Target, a TNase-like domain-containing protein from Alphaproteobacteria: MRVFAKSALLWSFILTIAATTAAPARDIHWEKCRPGQPNTPEKTCVVDGDTIWLEGVNIRLEGYDTPEPQTNICGGEREKALAEQASNRLVTLLNSHSWELKLLGEQGDYGRELGKLYFNGRNVGEILVEERLARWWPDGEEWWCN

Starting binder, a 90-residue minibinder: MDDLDDFFDELLAEIRREARSLGVTGSSNQVEALFQLAAVRARRSDGDPAAKARVAERSLRRSLDRYGLSSAFRAIYRRFRRRFRRFLRQ

Predicted complex (target, then binder):
Amino acid sequence: MRVFAKSALLWSFILTIAATTAAPARDIHWEKCRPGQPNTPEKTCVVDGDTIWLEGVNIRLEGYDTPEPQTNICGGEREKALAEQASNRLVTLLNSHSWELKLLGEQGDYGRELGKLYFNGRNVGEILVEERLARWWPDGEEWWCN
Amino acid sequence: MDDLDDFFDELLAEIRREARSLGVTGSSNQVEALFQLAAVRARRSDGDPAAKARVAERSLRRSLDRYGLSSAFRAIYRRFRRRFRRFLRQ
């Protein structure tokens, strides 16, 4: 009994050490940015259908343009609703699929990093344009203004 | 900043090779993104190459603390830190 109890404690200790020596990797969890959310080094959220933050870096997703949710709204409430749909769709895609980000090494007009985002090899712009949540940039018609 | 850019290019190539050999594609894409961000932060920061490299190291350490890395990618990160320290001494 003493030998068995000592052996059981030793095995329990070994299992505990093994279980605590390697923390599992965690996937990035995506959500929409909160209004007024500060620009911390951890900031990771979706601004709108073509703009994200990843670990404090603001990234413009190149090649497409989504409706605007707050400013420069040419299409009124229709545009605002589409903007919400586009941002929600991007959140869903990021949390539901394997994603790949490629930074282009360039900055845009507002100092944002420029990048391209893919889901299983498909550019996100292609997905959103097909779903009528975006237009191709710069040549596509801003049809939600009509 | 050429030597620092070459250092990060070699590191990203090593990450891709390791991911391919382990068959870990989804996890490697997130790790690749985090390393790309560290390089961007270094590139955009002020200072000499050593100061820029310290910015990248802090960025990567925060990411490791926040998301963890698999044992394979932790090994890559440890090799990065050793090479990075030698880089700083030059």
């Amino acid at each position: 009994m003493r030998v068995f109890a000592k052996s059981a404690l030793l095995w329990s200790f070994i299992l505990t050490i093994a279980a605590t020596t390697a923390a599992p990797a965690r996937d990035i969890h995506w959500e929409k940015c909160r209004p007024g959310q500060p620009n911390t080094p951890e900031k990771t959220c979706v601004v709108d259908g073509d703009t994200i933050w990843l670990e404090g870096v603001n990234i413009r997703l190149e090649g497409y343009d989504t409706p605007e949710p707050q400013t420069n709204i040419c299409g009124g409430e229709r545009e605002k609703a589409l903007a919400e749909q586009a941002s929600n769709r991007l959140v869903t895609l990021l949390n539901s699929h394997s994603w790949e980000l490629k930074l282009l090494g360039e900055q845009g007009d507002y100092g944002r990093e420029l990048g391209k985002l893919y889901f299983n090899g498909r550019n996100v712009g292609e997905i959103l344009v097909e779903e009528r949540l975006a237009r191709w940039w710069p040549d596509g018609e801003e049809w939600w203004c009509n | 900043m050429d030597d620092l850019d070459d250092f990060f290019d070699e590191l990203l190539a090593e990450i891709r090779r390791e991911a391919r050999s382990l068959g870990v594609t989804g996890s490697s894409n997130q790790v690749e993104a985090l390393f790309q961000l560290a390089a961007v932060r270094a590139r955009r920061s002020d200072g000499d190459p050593a100061a820029k490299a310290r910015v990248a190291e802090r960025s990567l350490r925060r990411s490791l603390d926040r998301y963890g890395l698999s044992s394979a990618f932790r090994a890559i990160y440890r090799r990065f830190r050793r090479r990075f320290r030698r880089f700083l001494r030059q």

The site spanned the target's loop from Ala23 to Ile28, acidic Glu42, Glu55 and Glu113, and strands bearing nonpolar Leu54, Val57, Trp99, Leu101 and Leu103. The binder faced it mainly with helices 2 and 3. All structures and binding changes here were computed, not measured. Each mutant was built on and compared with the parent, the best design so far. Edited residues are the binder's, and their contact partners are the target's.

## Mutant 1

Arginine went in place of Ser27, a loop residue without steady contact, and glutamine in place of Asn29, which rested on target Glu100 from helix 2. All told, the mutant was predicted to bind more strongly, and it became the parent. In a shifted pose, Arg27 formed a salt bridge with target Asp27 and hydrogen-bonded to the Ala25 and Arg26 backbone, while Gln29 added a hydrogen bond to Ser98. Either edit could have helped.

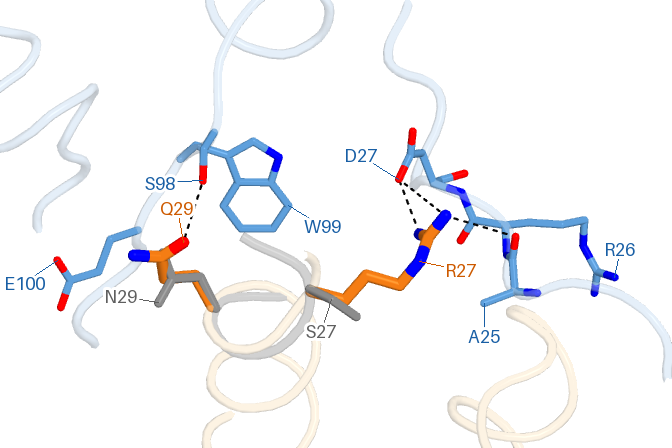
Ser27 to arginine and Asn29 to glutamine near target Ala25 to Asp27 and Ser98 to Glu100, with old side chains gray, new ones orange and target residues blue. The close-ups each come from a single predicted structure, whose polar contacts are dashed; the text follows the consensus of the predictions, so the two can differ.

## Mutant 2

Serine returned in place of Arg27, the partner of target Asp27. Asparagine went in place of helix 3's Tyr67, which touched Ile28 and hydrogen-bonded to Glu55 and, backbone to backbone, Arg26. We expected binding far weaker than the parent's. Ser27 only grazed the target, and Asn67 kept just the Glu55 bond. Both edits probably loosened the hold on the target's loop.

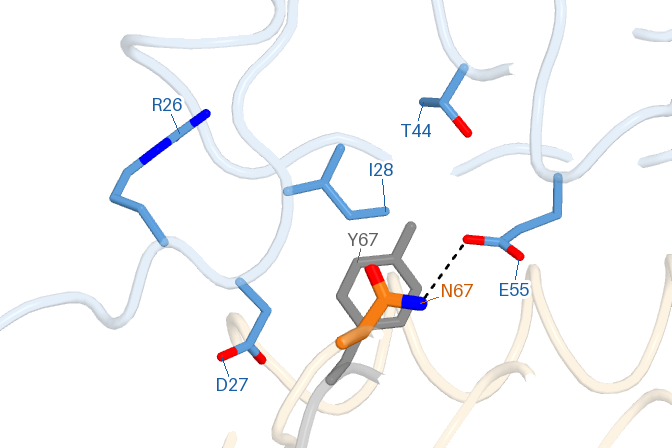
Tyr67 to asparagine, with target Arg26, Ile28 and Glu55.

## Mutant 3

This mutant had methionine in place of Arg27, which gripped the target's loop, and lysine in place of helix 2's Leu34, which brushed Glu55. Predicted binding went down. The pose moved, and Met27 found no steady partner. Lys34 gained a salt bridge with Glu55, apparently too little to replace arginine's charge pairing and hydrogen bonds.

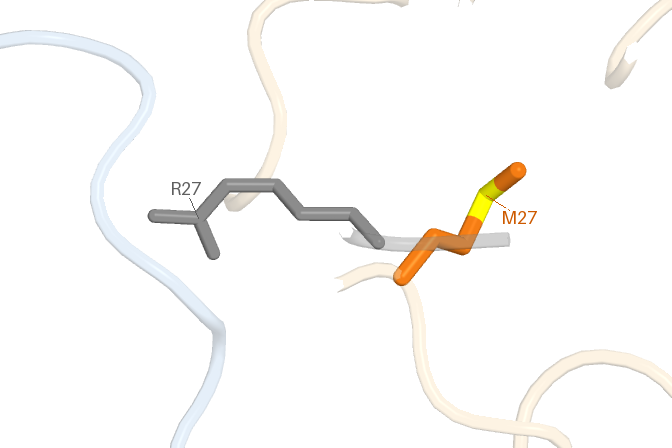
Arg27 to methionine, with the old binder laid onto the new pose and no target residue close enough to draw.

## Mutant 4

Isoleucine went in place of helix 2's Leu37, which lay against target Leu54, Glu55 and Val57, and glutamate in place of helix 3's Asp65, which grazed Arg26. In silico, affinity improved, and both edits were carried forward. Ile37 kept only the two nonpolar partners, and Glu65 made no steady contact. Binder Val40 now reached Val57, and binder Arg44 bonded to the Gly111 backbone. Isoleucine's branched shape may have seated the helix better, though it was not tested alone.

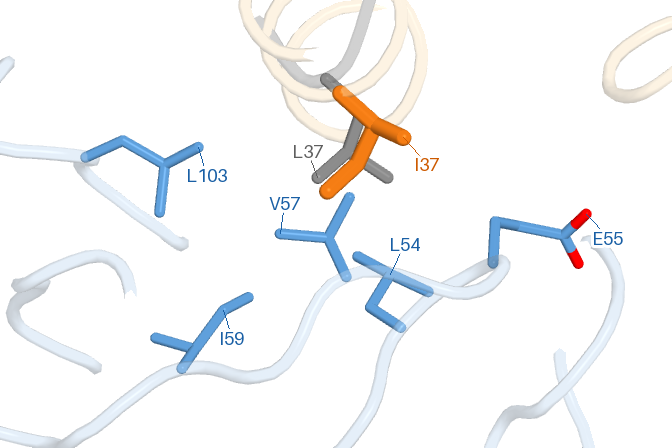
Leu37 to isoleucine, with target Leu54, Glu55 and Val57.

## Mutant 5

Helix 4 took tyrosine in place of Leu69, which touched target Ala25, and proline in place of Ser71, which had no steady partner. With these edits, affinity was predicted to decrease. Tyr69 merely skimmed Ala23 and Ala25, Pro71 stayed out of contact, and binder Arg27 lost its bond to Arg26. The larger ring may have fitted poorly, or proline may have disturbed the helix.

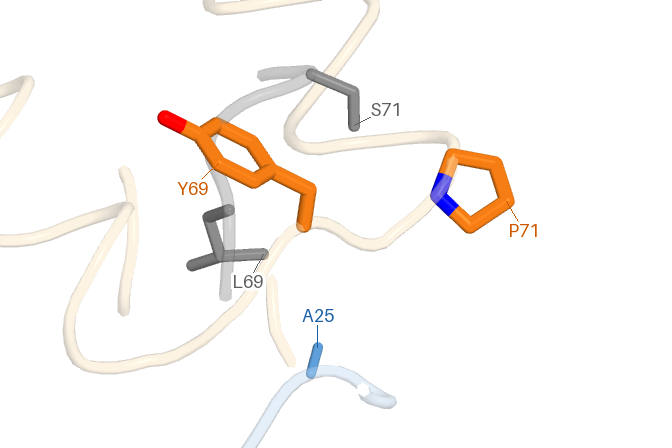
Leu69 to tyrosine and Ser71 to proline, with target Ala25.

## Mutant 6

Glutamine went in place of helix 1's Leu22, outside the interface, and leucine in place of helix 2's Gln30, which touched target Ile28 and bonded to the Arg26 backbone. Following these edits, the modelled complex was less stable. The pose shifted, and Leu30 kept Ile28 but lacked an amide for the hydrogen bond. That was a plausible cause, although Gln22, still without contacts, could have affected the binder's fold.

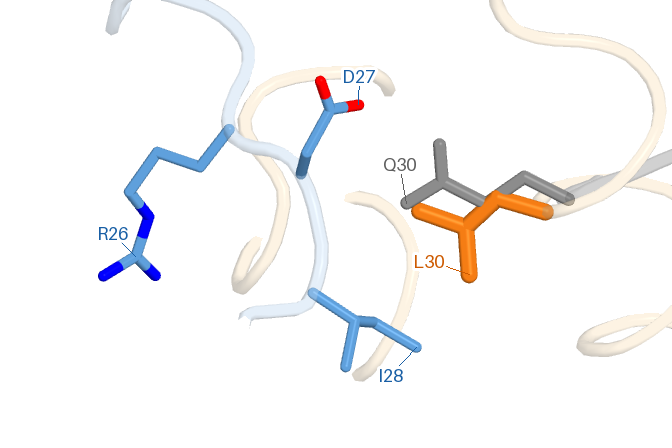
Gln30 to leucine, with target Arg26, Asp27 and Ile28.

## Mutant 7

Helix 2 received valine in place of Leu34, now against target Glu55, and leucine in place of Arg41, which hydrogen-bonded to the backbone of target Pro41 and Glu55. Overall, the mutant was predicted to bind far more weakly. Val34 lost contact, Leu41 settled on Val57, and in the altered pose binder Arg27 lost much of its grip. Nonpolar packing seemed a poor substitute for arginine's backbone bonds.

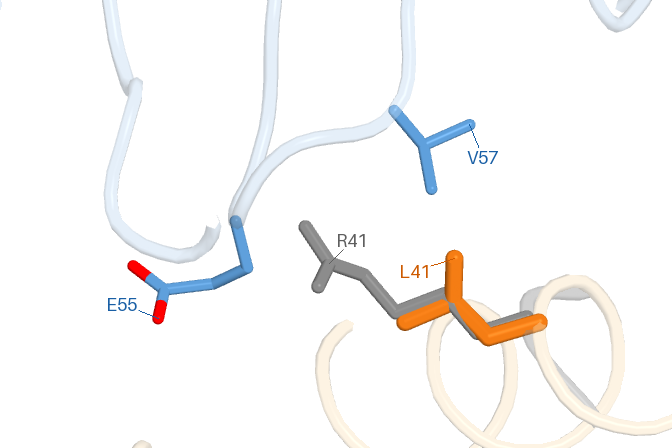
Arg41 to leucine, with target Glu55 and Val57 and the old binder laid onto the new pose.

## Mutant 8

Histidine went in place of helix 2's Gln36, which bonded to the backbone of target Leu101 and Leu103. Tyrosine went in place of helix 3's Arg66, which formed salt bridges with Glu42 and Glu55. Binding was expected to be weaker than the parent's. His36 touched Leu103 without those bonds, and Tyr66 kept only a main-chain bond to Arg26. The rings apparently could not match glutamine's flexible amide or arginine's charge.

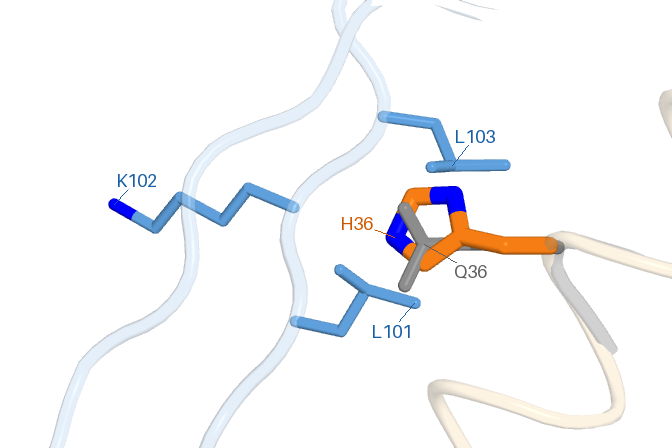
Gln36 to histidine, with target Leu101, Lys102 and Leu103.

## Mutant 9

The edits were proline in place of helix 2's Ala33, which sat against target Trp99 and Leu101, and leucine in place of Tyr67, which contacted Arg26, Ile28 and Glu55. Computed binding went down sharply. Pro33 kept alanine's partners, but Leu67 retained only Ile28, and binder Arg27 and Gln30 both lost their bonds to Arg26. Losing tyrosine's ring and hydroxyl probably mattered, and proline may have strained the helix.

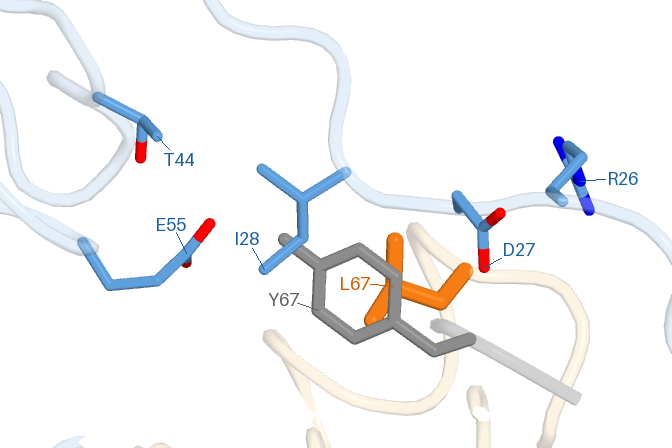
Tyr67 to leucine, with target Arg26, Ile28 and Glu55.

## Mutant 10

Lysine went in place of Arg66, paired with target Glu42 and Glu55, and aspartate in place of Tyr67, which spanned Arg26, Ile28 and Glu55. In silico, affinity declined steeply. The pose changed, with Lys66 holding only Glu55 and Asp67 hardly reaching Arg26. Lysine offered fewer hydrogen-bond donors than arginine, and aspartate was likely unwelcome near acidic Glu55.

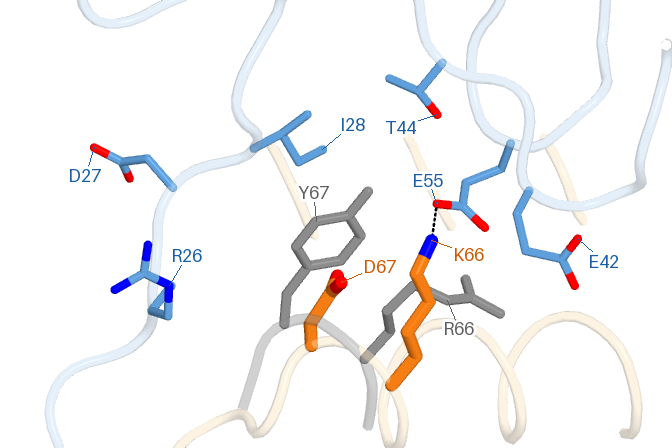
Arg66 to lysine and Tyr67 to aspartate, with target Arg26, Ile28, Glu42 and Glu55.

## Mutant 11

Glutamine went in place of Ala33, beside target Trp99 and Leu101, and leucine returned in place of Ile37, beside Leu54 and Val57. With this pair, affinity was predicted to fall greatly. Gln33 lost Trp99, Leu37 regained Glu55, and binder Gln30 left Ile28. Since earlier parents had tolerated Leu37, crowding at position 33 was the likelier main cause.

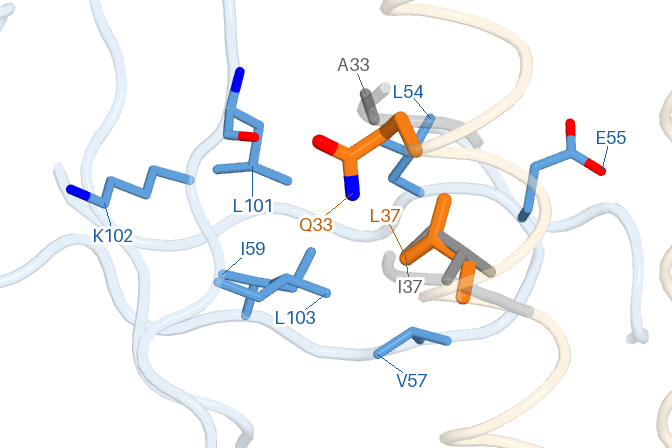
Ala33 to glutamine and Ile37 to leucine, with target Leu54, Glu55, Val57 and Leu101.

## Mutant 12

Glutamine went in place of helix 2's Arg44, which paired with target Glu113 and bonded to the Gly111 backbone, and arginine in place of helix 3's Ser63, which touched Glu55. Afterwards, the modelled complex was about equally stable, and the parent stayed. In a shifted pose, Gln44 only brushed Gln107 and Glu113, while Arg63 gained a salt bridge with Glu55 and a bond to the target's Pro41 backbone. Gain and loss may have cancelled.

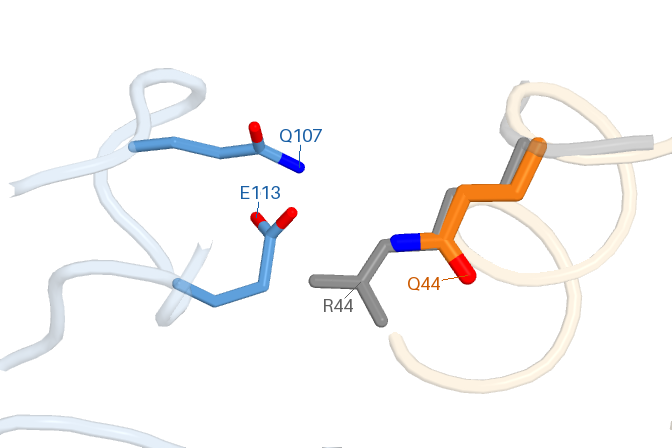
Arg44 to glutamine, with target Gln107 and Glu113 and the old binder laid onto the new pose.

## Mutant 13

This mutant carried valine in place of Arg27, paired with target Asp27, and lysine in place of Arg41, bonded to target Pro41 and Glu55. All told, it was predicted to bind more weakly. The pose moved, and Lys41 preserved both backbone bonds, whereas Val27 had no steady contact. That pointed to position 27, where serine and methionine had also failed to grip the loop.

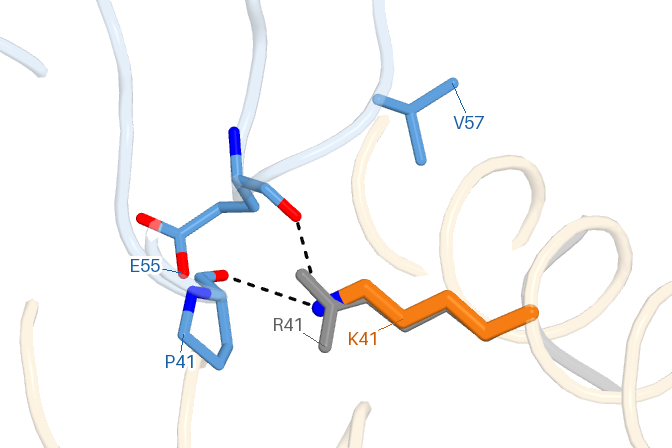
Arg41 to lysine, with target Pro41, Glu55 and Val57 and the old binder laid onto the new pose.

## Mutant 14

Tyrosine went in place of Ala33, against target Trp99 and Leu101, and serine in place of Arg41, bonded to target Pro41 and Glu55. We expected much weaker binding than the parent's. Tyr33 kept only Trp99, and Ser41 just grazed Val57. The ring was probably too bulky and serine too short to reach arginine's partners.

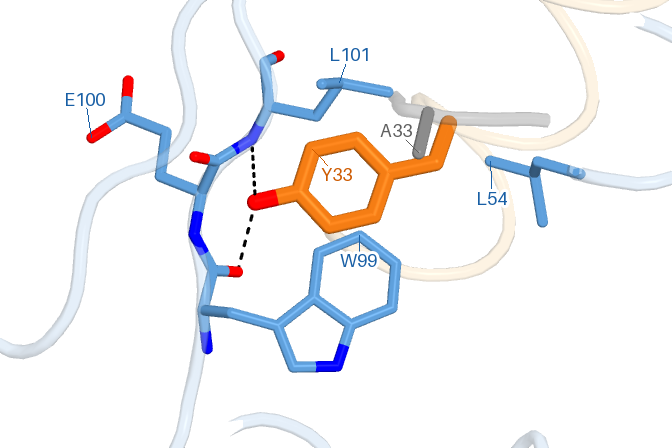
Ala33 to tyrosine, with target Leu54, Trp99 and Leu101.

## Mutant 15

Helix 2 took alanine in place of Val40, which touched target Val57 and Glu113, and isoleucine in place of Arg44, which held Gly111 and Glu113. Predicted binding went down. Ala40 lost Val57, and Ile44 scarcely met Gln107 and Glu113. Unlike in mutant 12, no new salt bridge appeared, which may have left the losses uncompensated.

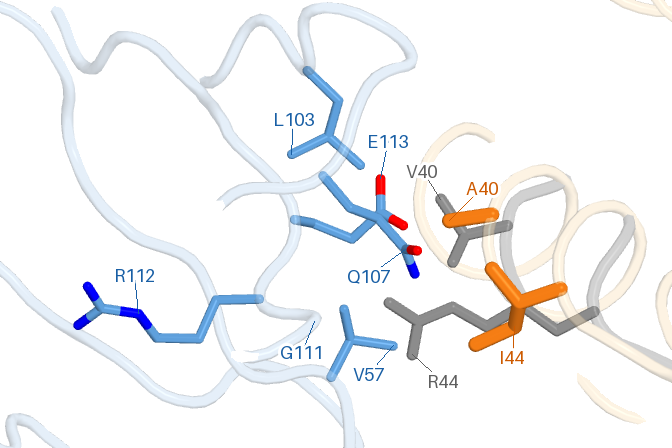
Val40 to alanine and Arg44 to isoleucine, with target Val57, Gln107, Gly111 and Glu113.

## Mutant 16

Aspartate went in place of Ile37, against target Leu54 and Val57, and leucine in place of Arg66, paired with Glu42 and Glu55. In silico, affinity fell far below the parent's. The complex could not be placed reliably, so new contacts were unknown. Putting a charge on the nonpolar patch and removing one from beside the glutamates were both plausible causes.

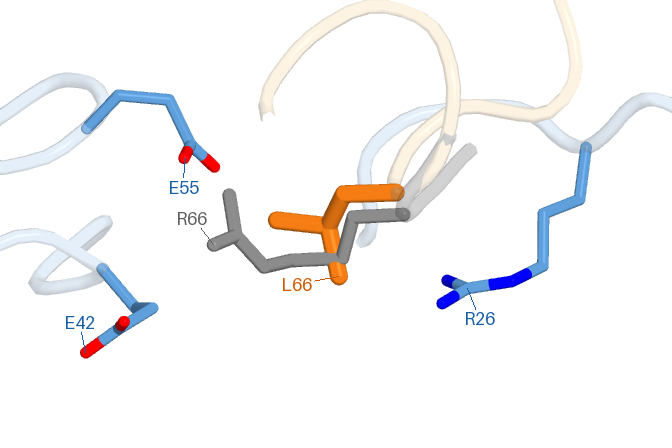
Arg66 to leucine, with target Arg26, Glu42 and Glu55 and the mutant laid onto the parent's pose.

## The best design and the target's preferences

Mutant 4 was the best overall, carrying Arg27, Gln29, Ile37 and Glu65. Its interface was modelled with confidence, and its predicted binding was far better than the starting binder's.

Final sequence: MDDLDDFFDELLAEIRREARSLGVTGRSQQVEALFQIAAVRARRSDGDPAAKARVAERSLRRSLERYGLSSAFRAIYRRFRRRFRRFLRQ

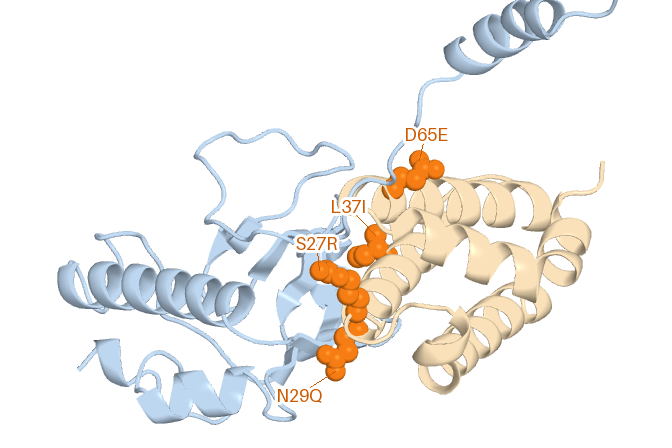
The whole final complex, with the target pale blue, the binder pale orange and side chains that differ from the start as orange spheres.

Edits always came in pairs, so single-residue preferences remained inferences. The predictions favored a compact nonpolar center on the binder: small Ala33 against target Trp99 and Leu101, Ile37 against Leu54 and Val57, and Val40 alongside. Around it they favored arginine at binder position 27 for target Asp27, at 66 for Glu42 and Glu55, and at 44 for Glu113, although arginine at 63 might substitute for the last.

The target's exposed backbone was best served by binder Gln30, Gln36 and a long basic residue at 41, while Tyr67 linked Arg26, Ile28 and Glu55. The predictions argued against bulk or proline at 33, acids at 37 or 67, smaller residues replacing Tyr67, and trading hydrogen-bonding side chains for nonpolar ones.